Substitutions in a nanobody against a transcriptional repressor from Actinomycetota

The starting design is a 112-residue nanobody modelled against a transcriptional repressor from Actinomycetota, or possibly one domain of it. Every structure and binding outcome here comes from prediction, and nothing has been measured. Residues are numbered sequentially along each chain, not by an antibody scheme.

Target: MPRAVPSAAVDEIIDVLRAAGERITTAKRALVSELLGSTAHVTAEELIERVQKVHPDVNKSTIYRILHSLEAHGIVEHVHLGHSAAVYHLSGKTHHHLVCESCGRVQEVPEATLAAIARKLRHDFGFSANLRHFAISGHCETCG

Starting nanobody: EVQLVESGGGLVQAGGSLRLSCVASGIDIERAALAWYRQPPGNERDWVATIIGRLTGYADSVKGRFTVSRDNAKNTLYLQMNSLEPEDTATYYCWDLVRKIWGQGTLVTVSS

Framework residues Y37, R45 and W47 lie against the target's N-terminus and first helix. CDR2 covers target V16, A20, H73 and I75. In CDR3, W95, L97 and V98 pack against target V5, I13, L90 and K93. CDR1 adds salt bridges, from D28 and E30 to target R132 and from R31 to target E77.

K100R, in CDR3, is predicted to strengthen binding. The lysine's hydrogen bond to the target L36 backbone gives way to light contact with target P6 through A9 and E12, while binder W95 gains a hydrogen bond to E12. These modest changes do not clearly explain the gain. The mutant becomes the running best.

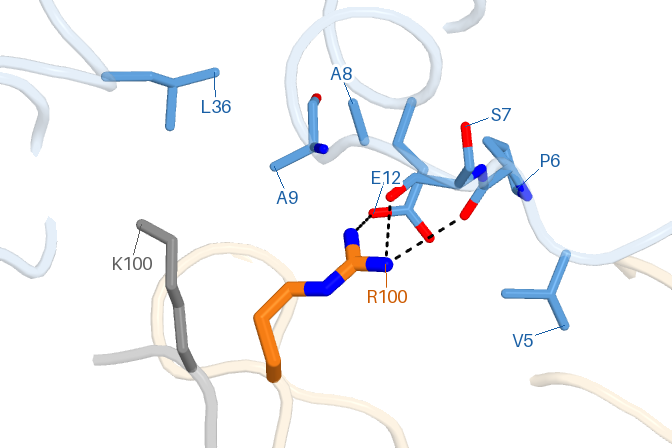
K100R near target P6, E12 and L36, with the old side chain gray, the new one orange and target residues blue. Throughout, dashed lines are the polar contacts of just the one model drawn; the discussion ignores those that don't recur across predictions.

R31P+V98I leaves predicted affinity about the same. In CDR1, proline gives up the salt bridge to target E77 but removes a positive charge near target R132. In CDR3, isoleucine extends the packing from target K93 to L90 and G92. The effects may cancel, or each may be small. Neither substitution is kept.

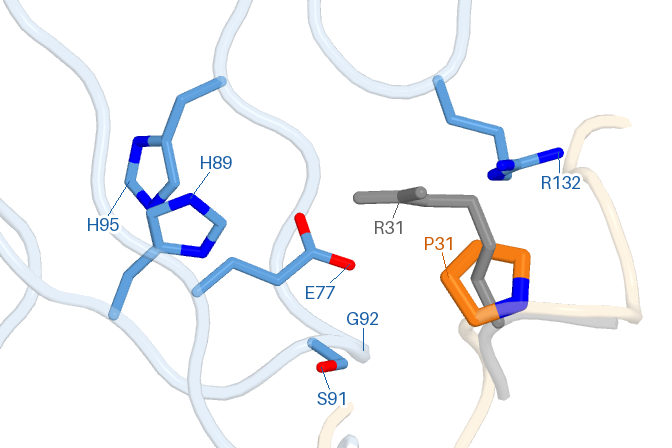
R31P beside target E77, S91, G92 and R132.

G53H, in CDR2, comes out behind in the prediction. Glycine only grazes target H73 and G74. Histidine presses on G74, and neighboring binder R54 loses its hydrogen bonds to the target backbone at A72 and H73. A bulky side chain may disturb the loop's close approach, and G53 stays.

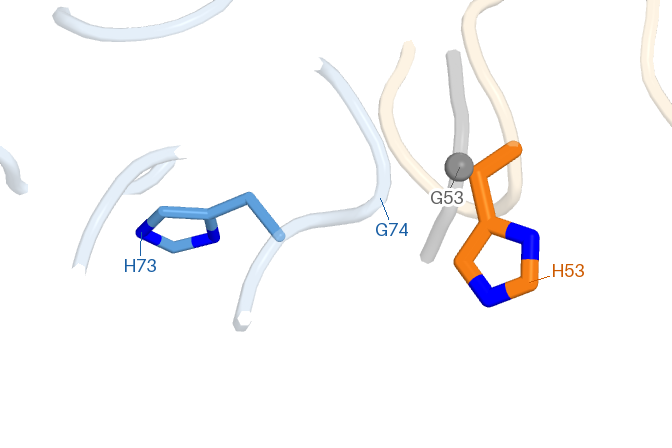
G53H next to target H73 and G74.

G26S, in CDR1, makes no appreciable predicted difference and is not carried forward. Glycine and serine both merely brush target E111, as suits a position on the rim of the interface.

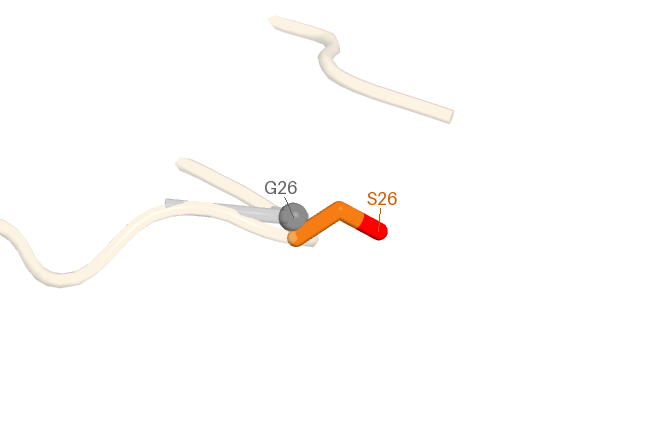
G26S, with no target residue close enough to be drawn.

G53K is expected to reduce affinity. Like histidine, lysine leans on target G74, and the backbone hydrogen bond from binder R54 to target H73 disappears, as does the bond from binder W95 to target E12. Such different side chains behaving alike suggests a problem of space or backbone shape, so glycine remains.

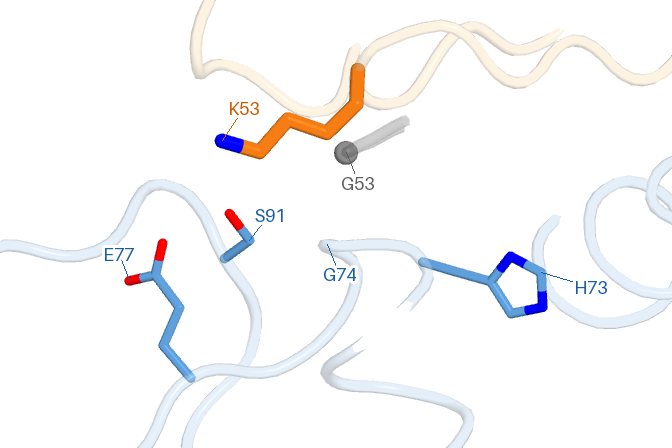
G53K with target H73, G74, E77 and S91.

V98Y is a predicted gain. Where valine packs only on target K93, tyrosine spans L36, L90, G92 and K93. Its broad ring probably covers the leucines and the nonpolar stem of the lysine more fully. Binder L97 also picks up target A9. The running best is now K100R+V98Y.

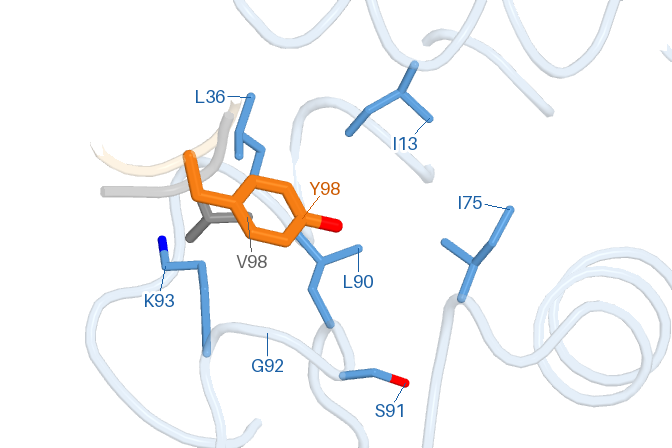
V98Y among target L36, L90, G92 and K93.

Y98L+R99S falls far behind in the prediction and is dropped. Of the tyrosine's partners, leucine retains only target G92. Serine loses the arginine's hydrogen bond to the G92 backbone and finds no stable contact. CDR3 appears to loosen its hold on this target loop, though the cost cannot be divided between the substitutions.

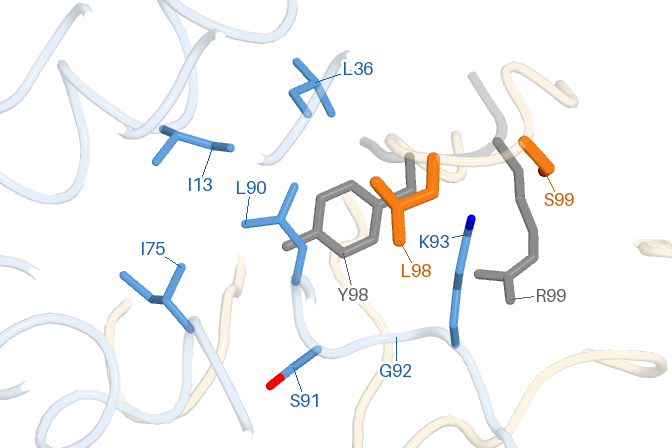
Y98L+R99S facing target L36, L90, G92 and K93.

R100Q is about neutral for predicted binding. In the running best, R100 now makes a salt bridge to target E12 and a hydrogen bond to the target P6 backbone. Glutamine loses both and just skims target A4. Binder T50 gains a hydrogen bond to E12 as W95 loses one, which may partly compensate. The salt bridge seems dispensable, but R100 stays.

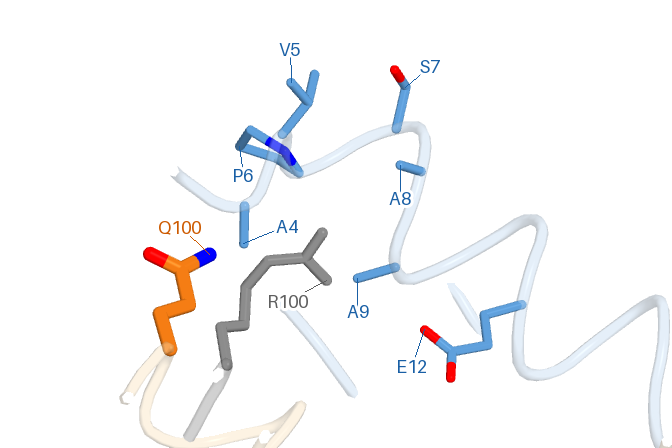
R100Q near target A4, P6 and E12.

Y98L+R100Q is predicted to weaken binding and is set aside. Leucine packs on target L90, G92 and K93 but misses L36, and glutamine again gives up the arginine's polar contacts. Since R100Q alone changes little, the loss probably comes from removing the tyrosine. The larger drop with Y98L+R99S suggests that R99 contributes too.

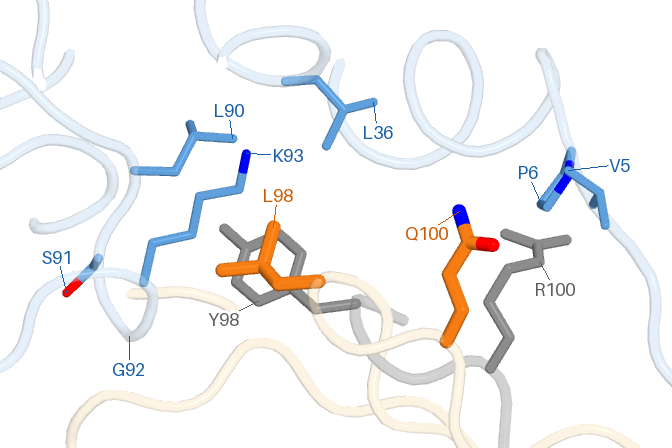
Y98L+R100Q with target P6, L36, L90 and K93.

L55F+G57N, both in CDR2, brings a large predicted loss and is not kept. In the running best, L55 nestles among target V16, L17, A20 and H73, and G57 lightly touches target A19. The mutant cannot be placed reliably on the target, so its contacts are unknown. Crowding by the ring or a polar amide on a nonpolar surface could be responsible.

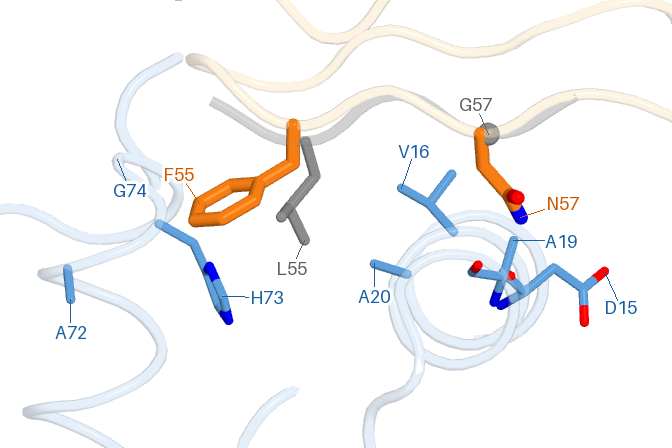
L55F+G57N laid onto the earlier design's pose, near target V16, A19, A20 and H73.

I52L+G57V, also in CDR2, is expected to enhance affinity. Leucine keeps the isoleucine's partners, target I13, V16 and I75, while valine turns a glancing contact into packing on target V16, A19 and A20. Binder D46, R54 and R99 gain hydrogen bonds to the target backbone, and R31 loses some. Fuller coverage of the hydrophobic helix face is a plausible reason, though neither substitution is tested alone. Both join the running best.

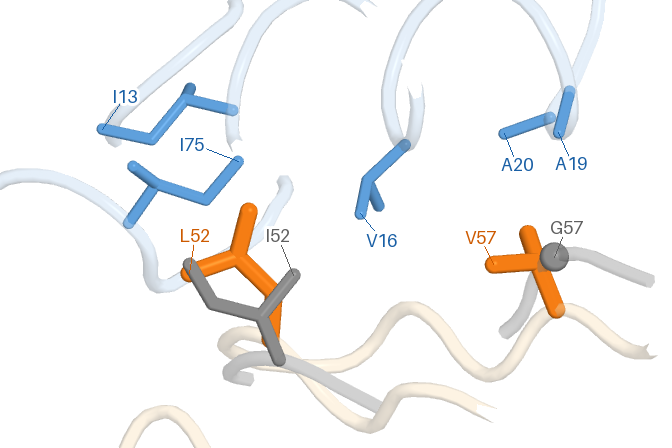
I52L+G57V against target I13, V16, A19, A20 and I75.

With L52I+L55Y, predicted binding weakens sharply. The pose shifts, and isoleucine holds target V16 but loses I13 and I75. Tyrosine packs on V16 and A20 and hydrogen-bonds to target H73, while binder D28 loses its salt bridge to target R132. Earlier designs accommodate I52, so the ring at 55 is the likelier cause, although neither aromatic substitution there is isolated. L52 and L55 remain.

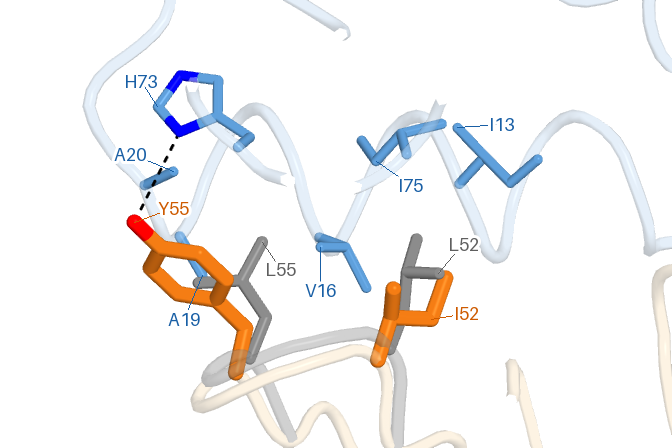
L52I+L55Y near target I13, V16, H73 and I75, with the old binder laid onto the new pose.

D28S, in CDR1, comes out level in the prediction and is not adopted. Serine loses the salt bridge to target R132 and only grazes target E111. Binder R31 also loses its salt bridge to target E77, while regaining a backbone bond to target G92. These charge pairs seem to add little, perhaps because water competes for them.

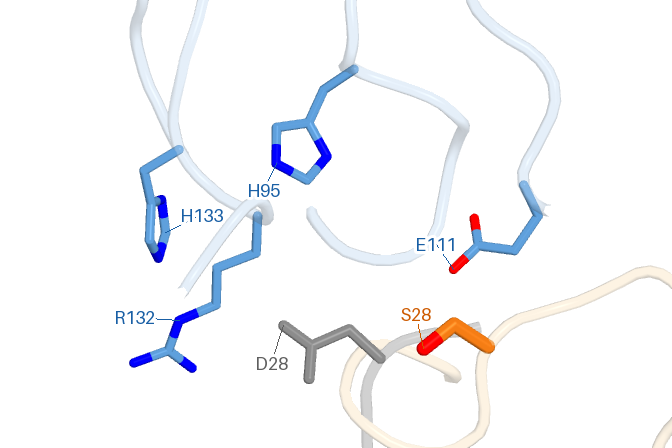
D28S beside target E111, R132 and H133.

I27V leaves expected affinity essentially unchanged. This CDR1 isoleucine has no lasting target contact, and valine only brushes target G92, so there is little at stake locally. I27 is retained.

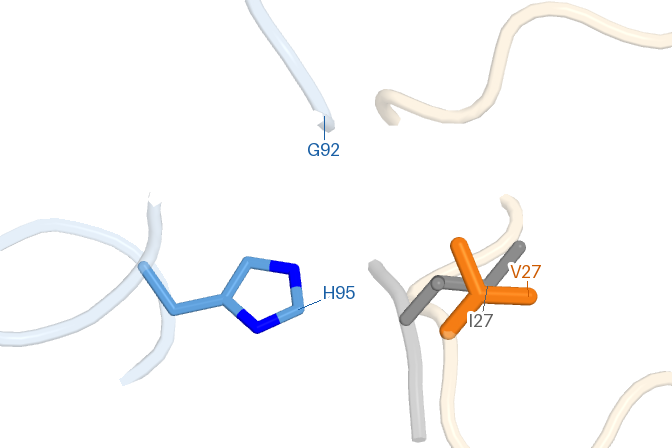
I27V near target G92 and H95.

L97I, in CDR3, is neither a predicted gain nor a loss. Leucine packs on target E12 and I13, whereas isoleucine keeps only E12. A hydrophobic side chain of the same size apparently suffices, and L97 stays.

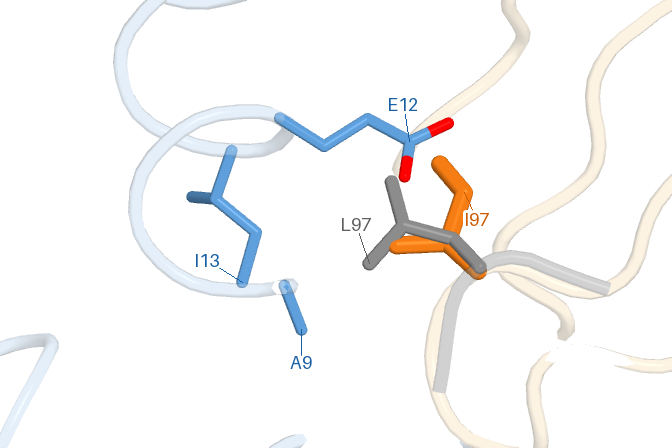
L97I against target A9, E12 and I13.

L52W+L97S is expected to reduce affinity greatly and is not kept. Tryptophan contacts target I13 and I75, but V16 loses its packing with binder positions 52, 55 and 57 alike. Serine trades the leucine's packing for a hydrogen bond to target E12. The large ring may lift CDR2 off the helix while serine leaves a gap, but their shares are unresolved.

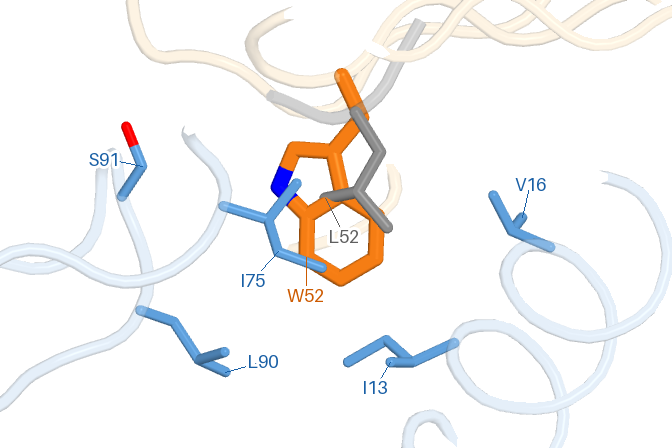
L52W among target I13, V16, I75 and L90.

The best design overall is I52L+G57V+V98Y+K100R, which is predicted to bind far more strongly than the start and has a confidently modelled interface.

Final nanobody: EVQLVESGGGLVQAGGSLRLSCVASGIDIERAALAWYRQPPGNERDWVATILGRLTVYADSVKGRFTVSRDNAKNTLYLQMNSLEPEDTATYYCWDLYRRIWGQGTLVTVSS

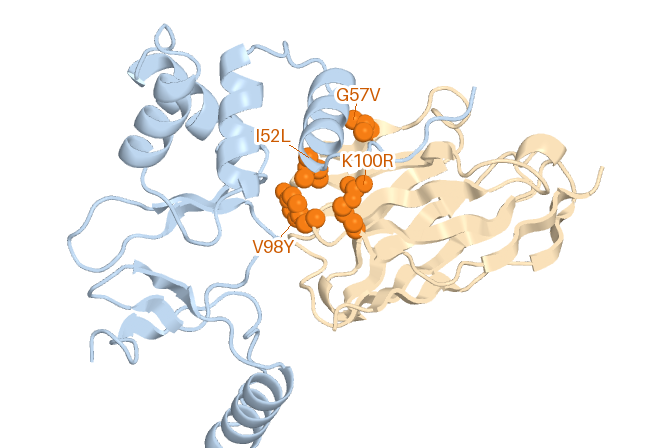
The final complex, with the target pale blue, the binder pale orange and side chains that differ from the start as orange spheres.

The predictions favor a binder that covers the target's hydrophobic patch at I13, V16, A19, A20 and I75 with aliphatic side chains: leucine at 52 and 55, valine at 57, and leucine or isoleucine at 97. They favor glycine at 53, where the loop lets binder R54 bond to the target backbone at E71 through H73. Position 98 does best with tyrosine reaching target L36, L90 and K93, beside an R99 that bonds to the target backbone at G92 and K93. At 100, near target E12, arginine is preferred to lysine, and glutamine serves about as well as arginine. The CDR1 positions tried, including the salt bridges, appear tolerant. The predictions disfavor bulk at 53 and leucine in place of Y98. On the weaker evidence of paired substitutions, they also disfavor aromatic rings at 52 or 55, asparagine at 57, and serine at 97 or 99.